Client: The target is restriction endonuclease subunit S from Mesomycoplasma conjunctivae, possibly just one domain of it.

Target sequence: MRFADYKNLWKWTQLKDIVEHHTSNLTFSDVKKQGKYFLYDAKEIIGKTDKFFMKEDYISIIKDGDAGRLRFLPTNTAFCSTMSALTSKNNFDIYFIYSLLSSYFPIESIISGTTIKHIYFKNYGQFEYFVPSIKEQQKIAKVFENIDNLLNLYELKLQKIEMIKKSLLDKMFVQK

Starting minibinder sequence: EEEEEEEEEEIRRIIAIAKKIMKALKKAIIHSPKPETFQDVVDAIIDDLDDDDDDDDDDTDPLKSYFKKIRKALR

Predicted structure:
Amino acid sequence: MRFADYKNLWKWTQLKDIVEHHTSNLTFSDVKKQGKYFLYDAKEIIGKTDKFFMKEDYISIIKDGDAGRLRFLPTNTAFCSTMSALTSKNNFDIYFIYSLLSSYFPIESIISGTTIKHIYFKNYGQFEYFVPSIKEQQKIAKVFENIDNLLNLYELKLQKIEMIKKSLLDKMFVQK
Amino acid sequence: EEEEEEEEEEIRRIIAIAKKIMKALKKAIIHSPKPETFQDVVDAIIDDLDDDDDDDDDDTDPLKSYFKKIRKALR
Repeated sequence: MRFADYKNLWKWTQLKDIVEHHTSNLTFSDVKKQGKYFLYDAKEIIGKTDKFFMKEDYISIIKDGDAGRLRFLPTNTAFCSTMSALTSKNNFDIYFIYSLLSSYFPIESIISGTTIKHIYFKNYGQFEYFVPSIKEQQKIAKVFENIDNLLNLYELKLQKIEMIKKSLLDKMFVQK
Repeated sequence: EEEEEEEEEEIRRIIAIAKKIMKALKKAIIHSPKPETFQDVVDAIIDDLDDDDDDDDDDTDPLKSYFKKIRKALR
């Protein structure tokens, strides 16, 4: 049996005790041409707004339609009403939480609706995770962040190559 | 044009390897979320990259460079 150190023991913790839940009433009508903060919808940045912004990094969750899809979004941005945001409570690292949810987020049993899928924080907030100390969370989060950054970098390079190839093919057939 | 195809193939290889590694890390964070577990995974990855008789430098493989940085940060 392992020698136990109470400071290093993992604890089962419900998501609702790890994060704060935030909602938004912003829609496309809240986009301002000269707005200060990027506004995200379920797919992309749809413009900028001045009406609302998150003051820390957060996890966005689509709650309607493509329910359960996660993104890690930076401070000083806003999100639309089709999404929720999660920020960390004290002693929890937001990127560690993002890595946990990206690894295991079993929403299939809690999705409601048949045509338009919905999920609710009152349900998925009850999911339980093993959570280490904040120092351990920060170390593990660095591993995930570096790999995510590597993937983002190389996927962008691949997209650029594919765009160049498409442009060259289009030019070969258009000007003849 | 041939250089772009070779570069594209290498980029796809790097993406595929990184995704395979991410899958292993995702299992680790759920089942054994300790820095030691992640150190062991990182060490195993670096060892696998060295088994191809790589040189002694940070090499031609960007994955090896990234994982050496991660190893340092886990300390």

Consultant: All the structures and outcomes here come from computer predictions of the binding interface, not from measurements.

Client: What does I29A+Y66Q do to the binder? I29, in its first helix, nestles among target F96, S99, L100, I140 and F144, while Y66, in its third, lies against target L150.

Consultant: Predicted affinity falls sharply, and the model cannot place the binder reliably. Alanine probably leaves that largely hydrophobic pocket underfilled, though this candidate alone cannot separate the replacements. The starting design remains the running best.

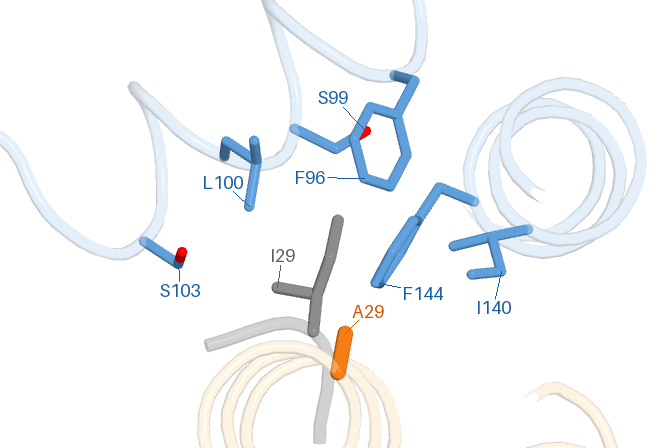
I29A is shown with target F96, L100, I140 and F144, with the old side chain gray, the new one orange and target residues blue. In every panel, a dashed line is a polar contact in that particular model; a bond that most other predictions lack is treated as absent in the text.

Client: And M22L+A73L? M22 in the first helix meets target F144 and I147, and A73 in the third just grazes target K139.

Consultant: The pair is predicted to stabilize the complex and becomes the running best. L22 keeps both hydrophobic partners, while L73 reaches target K142. Leucine may add buried surface against the lysine's carbon chain, but either replacement could be responsible.

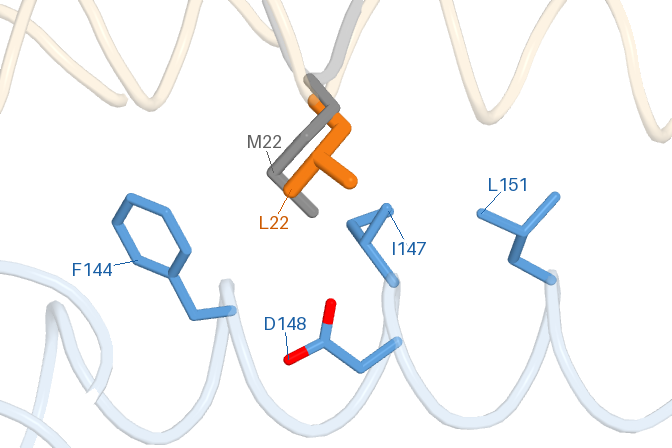
M22L is shown beside target F144, I147, D148 and L151.

Client: What about E4L+S32G? Neither E4, early in the first helix, nor S32, in the following loop, has a lasting target contact.

Consultant: Predicted affinity falls, so both are dropped. L4 reaches target I161 and K165, and G32 brushes target W10 and F130, but binder I14, I21 and P33 lose contacts. Glycine may loosen the loop, or leucine may shift the helix.

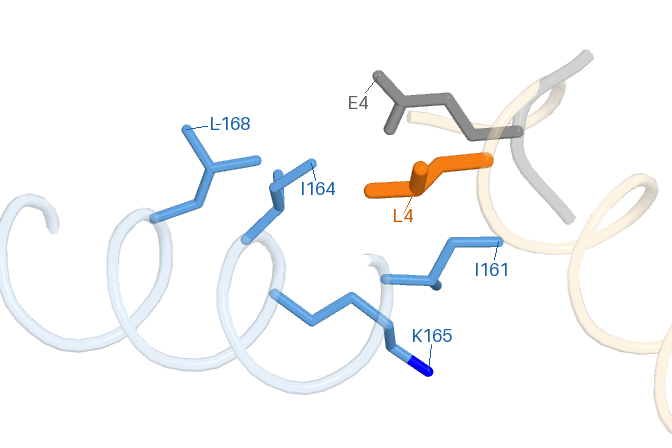
E4L appears with target I161, I164, K165 and L168.

Client: How does I14L+I21L fare? Both are in the first helix, I14 against target L150 and Y154, and I21 against target I147.

Consultant: Predicted affinity hardly moves, and the running best stands. L14 retains only Y154, and L21 retains I147. These sites seem to accept either shape of hydrophobic side chain.

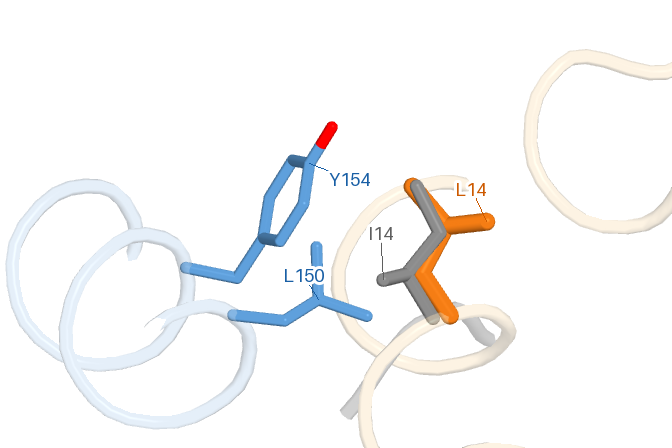
I14L is drawn beside target L150 and Y154.

Client: What happens with I15L+I30D? In the first helix, I15 touches target L151, Y154, E155 and L158, and I30 touches target S103 and Y104.

Consultant: This candidate is predicted to destabilize the complex severely and is discarded. No dependable binding arrangement emerges. Putting a charge where isoleucine covers an aromatic ring seems the likelier cause, although leucine could also fit poorly at 15.

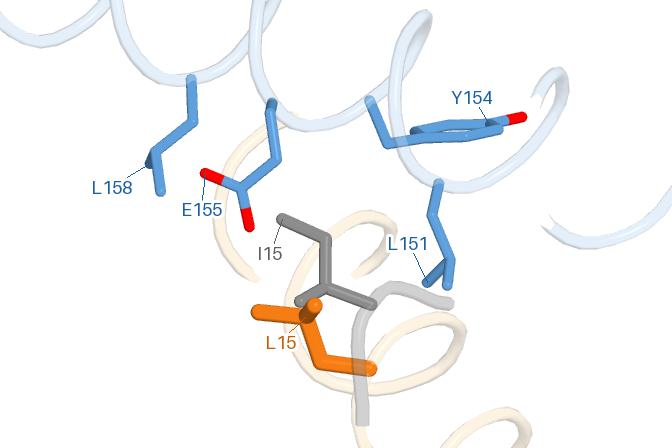
I15L is shown among target L151, Y154, E155 and L158.

Client: Consider L22M+I29L+L74F. L22 contacts target F144 and I147, I29 occupies the pocket by target F96 and I140, and L74, in the third helix, meets target K139 and V143.

Consultant: Predicted affinity falls, and none is kept. M22 and F74 preserve their partners, but L29 loses I140, and binder I14, I21 and P33 also shed contacts. Isoleucine's branching may suit the pocket better, though the other replacements could contribute.

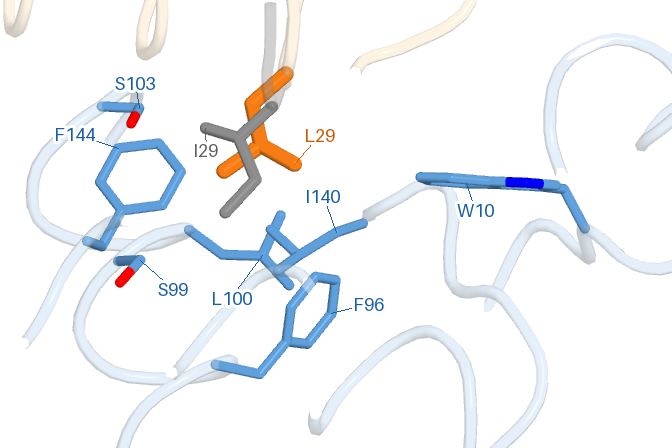
I29L appears with target F96, L100, I140 and F144.

Client: And E4L+I29L, pairing the unengaged E4 with that same pocket residue?

Consultant: The combination is predicted to destabilize the complex and is set aside. L4 reaches target I161 and K165, while L29 again misses target I140. That repeated loss suggests a poorer pocket fit, but E4L also appears in an earlier unfavorable candidate, so neither is cleared.

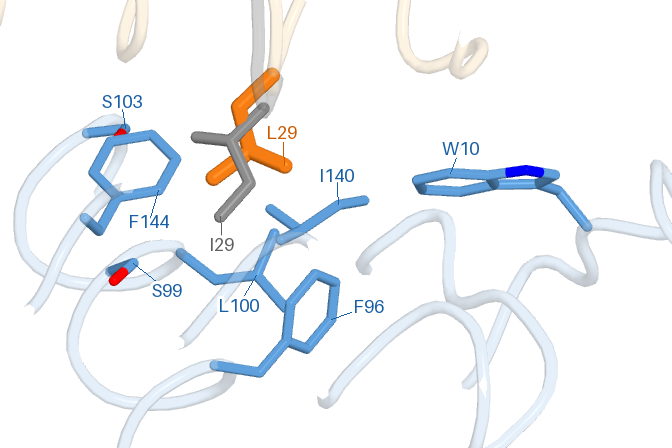
I29L is drawn near target F96, S99, L100, I140 and F144.

Client: What of Y66Q+L74Q? Y66 hydrogen-bonds to the backbone of target N146 and lies against N146 and L150. L74 touches target K139 and V143.

Consultant: Predicted affinity is essentially unchanged, so the running best stays. Neither glutamine holds a target contact, but new contacts from binder S32 and F38 may compensate. Since Y66Q is tolerated here, I29A looks the likelier cause of the first candidate's large drop.

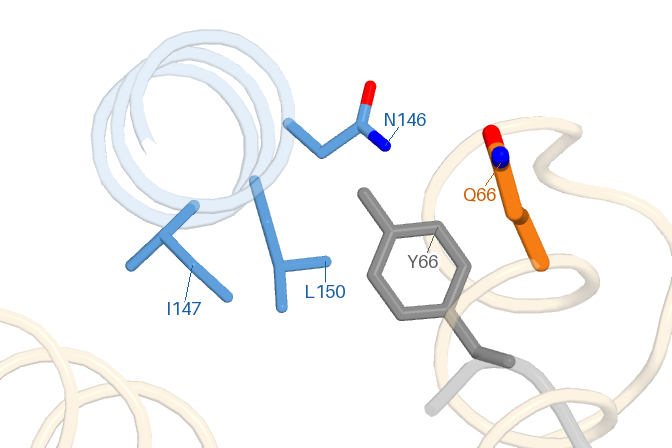
Y66Q is shown beside target N146, I147 and L150.

Client: How about V42I+D59E? V42 is in the second helix and D59 in the third, and neither consistently touches the target.

Consultant: Predicted affinity rises, making this the running best. I42 just reaches target V143, and E59 stays clear of the target. The contacts explain little. Isoleucine might fill space between helices, or glutamate might support the helix better than aspartate.

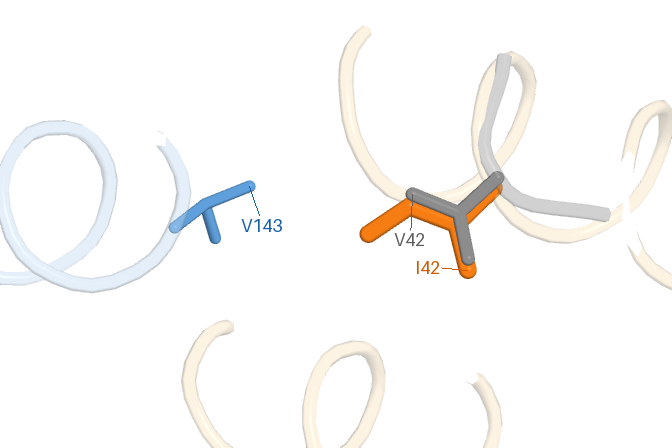
V42I appears next to target V143.

Client: What comes of I30Q+K34I+L73D? I30 rests on target S103 and Y104, the loop residue K34 skims target I140, and L73 leans on target K142.

Consultant: A large destabilization is predicted, so these are dropped. Q30 keeps its partners and hydrogen-bonds to the S103 backbone, and I34 meets target W10. However, D73 scarcely reaches K142 despite their opposite charges, and binder I14, I21 and L25 lose contacts. The lost hydrophobic packing probably outweighs the additions.

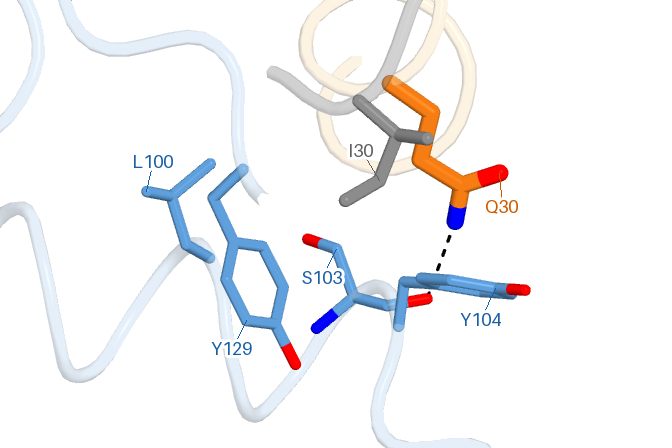
I30Q is drawn with target L100, S103, Y104 and Y129.

Client: And I14L+I21L+P62Q? I14 touches target L150 and Y154, I21 touches target I147, and P62, in the third helix, currently has no persistent partner.

Consultant: These replacements are predicted to stabilize the complex, and all enter the running best. L14 keeps Y154, L21 keeps I147, and Q62 makes no lasting contact. Binder E4, E5 and E7 engage the target around I161 and K165, with E5 forming a salt bridge to K165, while I11 and I15 lose some contacts. The leucines were neutral earlier, so removing a helix-disrupting proline may be what helps, but the background now also includes V42I+D59E.

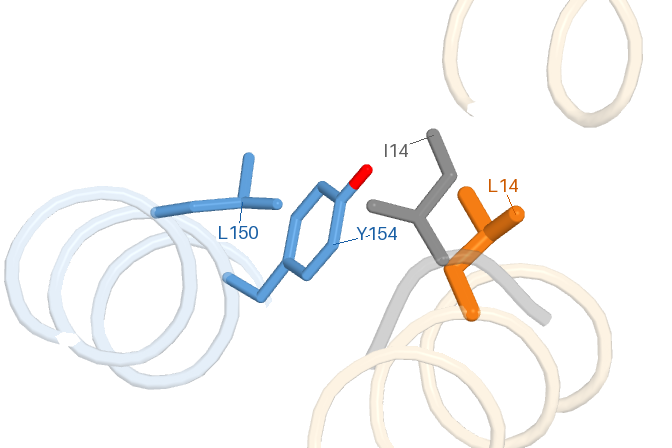
I14L is shown against target L150 and Y154.

Client: What does E4Q+A18Q do? E4 now lies against target I164 and K165, and A18, midway along the first helix, faces target L151.

Consultant: Predicted affinity falls steeply, and neither is retained. Q4 only brushes its partners and lacks the charge that complements K165. Q18 touches both L151 and target Y154, but may crowd a polar group into a tight hydrophobic spot.

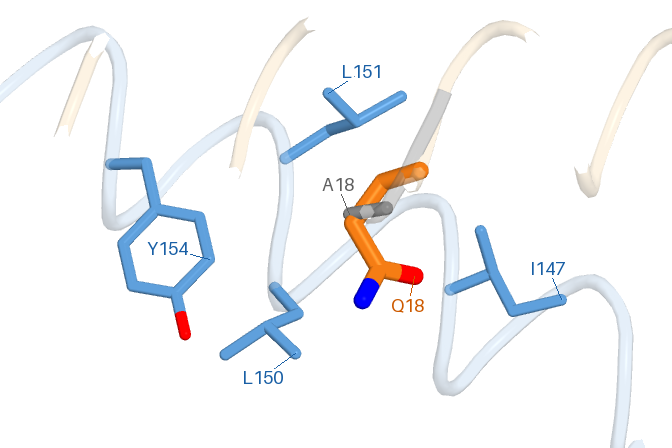
A18Q appears among target I147, L150, L151 and Y154.

Client: What about Y66G+L73N? Y66 hydrogen-bonds to target N146 and covers target L150, and L73 contacts target K142.

Consultant: The complex is predicted to be strongly destabilized, so the running best is unchanged. G66 has no stable contact, and N73 leaves K142 and only grazes N146. Given that Y66Q was tolerated, glycine's weakening of the helix or the loss of L73 may matter more than the missing ring.

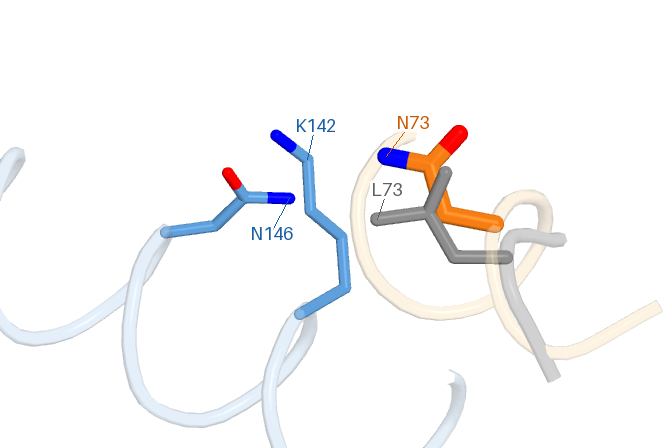
L73N is drawn near target K142 and N146.

Client: And E4F+E8A? E4 meets target I164 and K165. E8, a helical turn along, touches target L158 and forms a salt bridge with K165, but sits near the like-charged target E162.

Consultant: Predicted affinity stays about level, and the pair is not adopted. F4 adds target L168, while A8 makes only glancing contacts. Extra hydrophobic contact and relief from repulsion may offset the lost salt bridge.

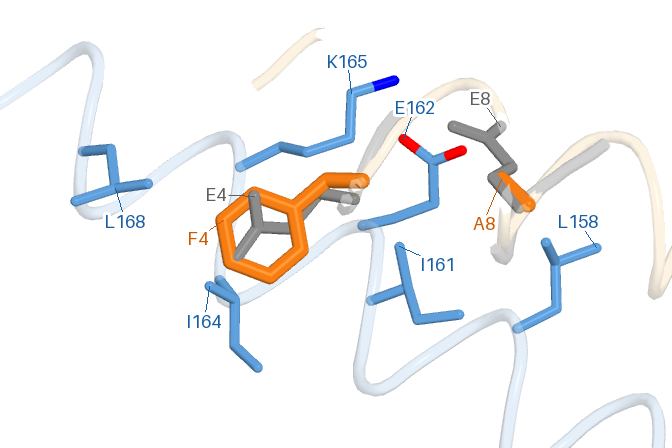
E4F and E8A are shown with target L158, I161, E162, I164, K165 and L168.

Client: How does P33K+Y66N turn out? The loop residue P33 sits against target F130 and P132, and Y66 engages target N146 and L150.

Consultant: Predicted affinity falls, and both are left behind. K33 gives up those partners and merely skims target W10, N66 hardly touches L150, and binder F38 loses target F144. Proline's compact, rigid ring probably suits this nonpolar patch better than flexible lysine, though asparagine may also weaken the third helix.

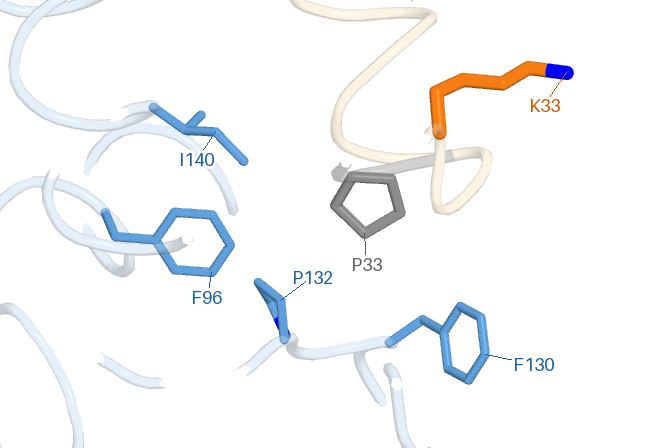
P33K appears with target F96, F130, P132 and I140.

Client: Consider E4D+K26A+L73I. E4 contacts target I164 and K165, K26 in the first helix touches target S103, and L73 meets target K142.

Consultant: The candidate is predicted to destabilize the complex greatly and is not kept. Its position on the target is too uncertain to read contacts from. Aspartate and alanine shorten the reach, and isoleucine favors helices less than leucine, but the cause is unresolved.

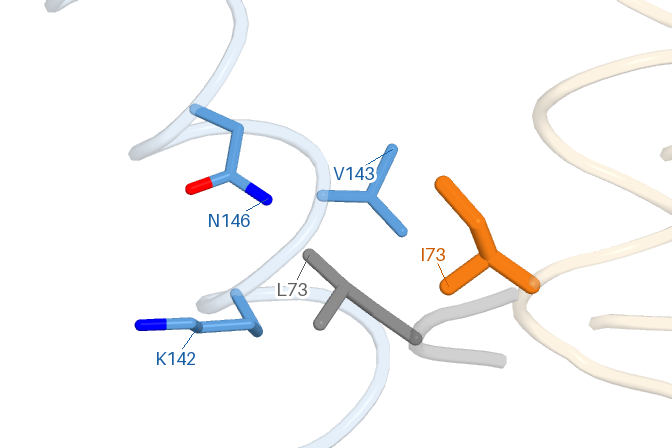
L73I is shown beside target K142, V143 and N146.

Client: What happens with I42V+I70Q? I42 lightly touches target V143, and I70, in the third helix, lies across target V143, N146 and I147.

Consultant: Predicted affinity falls, so the running best holds. V42 no longer reaches the target. Q70 keeps V143 and N146 and hydrogen-bonds to the latter, but loses I147, while binder I29 loses target I140. The hydrogen bond apparently cannot repay the lost packing.

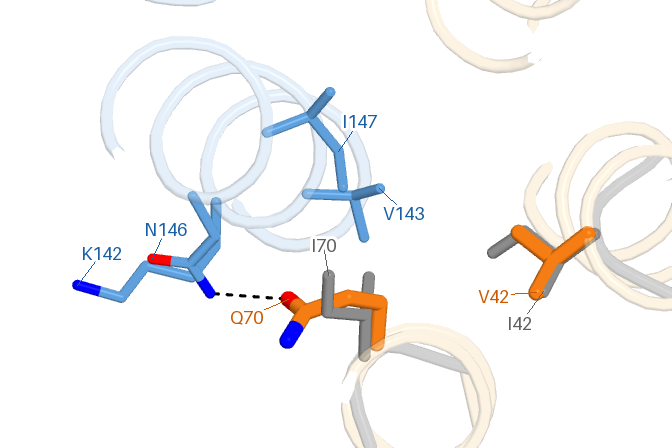
I70Q and I42V are drawn with target K142, V143, N146 and I147.

Client: And K34M+I70E? K34 brushes target I140, and I70 covers target V143, N146 and I147.

Consultant: Predicted affinity falls dramatically, with no trustworthy placement of the binder, and both are discarded. Burying a charge against V143 and I147 is the likely cost, consistent with the milder drop in the glutamine candidate, although K34M may contribute.

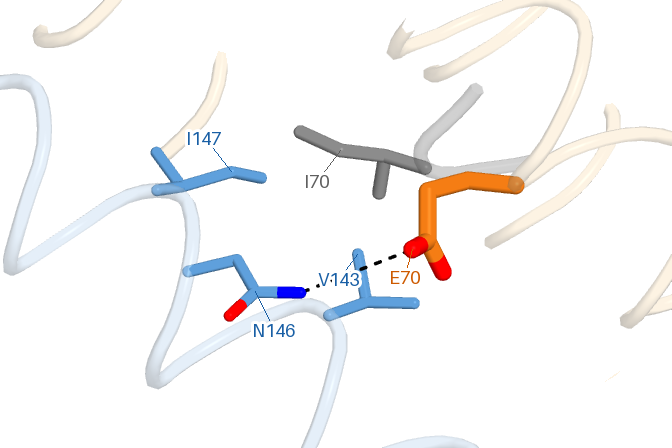
I70E appears beside target V143, N146 and I147.

Client: Which design comes out best overall?

Consultant: It is the one carrying I14L+I21L+M22L+V42I+D59E+P62Q+A73L, with predicted affinity far above that of the starting design.

Its sequence is: EEEEEEEEEEIRRLIAIAKKLLKALKKAIIHSPKPETFQDVIDAIIDDLDDDDDDDDDETDQLKSYFKKIRKLLR

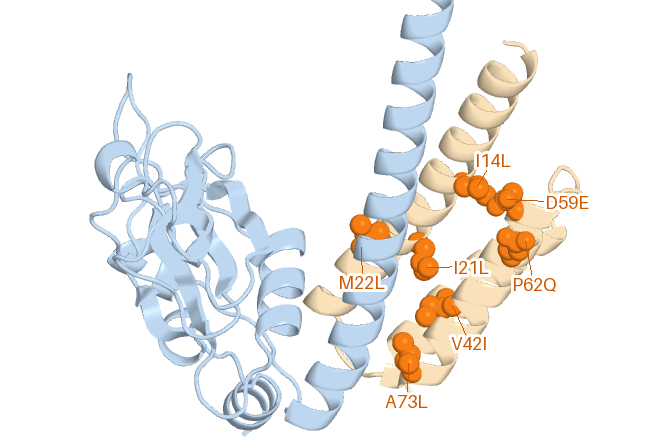
The whole final complex is shown with the target pale blue, the binder pale orange and the side chains that differ from the start as orange spheres.

Client: What does this target want from a binder?

Consultant: The predictions favor hydrophobic coverage of the target helix face running through I140, V143, F144, I147, L151 and Y154. Binder L22, L25, F38, F67 and I70 cover the stretch from I140 to I147, and I29 fills the pocket lined by target F96, L100 and F144. Further along, they favor small alanine at binder 18, with I11 and I15 against target Y154. Either leucine or isoleucine serves at 14 and 21.

Around that core, the predictions favor binder I30 against target Y104, P33 against target F130 and P132, and L73 along target K142. Binder glutamates 4, 5 and 8 complement target K165, although a more hydrophobic combination at 4 and 8 does about as well. Binder 66 and 74 tolerate glutamine, and helix-friendly residues at 59 and 62 may help indirectly.

Because every candidate combines replacements, individual preferences remain inferences. The predictions argue against shrinking or reshaping binder I29, enlarging A18 with a polar group, putting polar or charged residues at 30, 70 or 73, and trading hydrophobic packing for a lone hydrogen bond.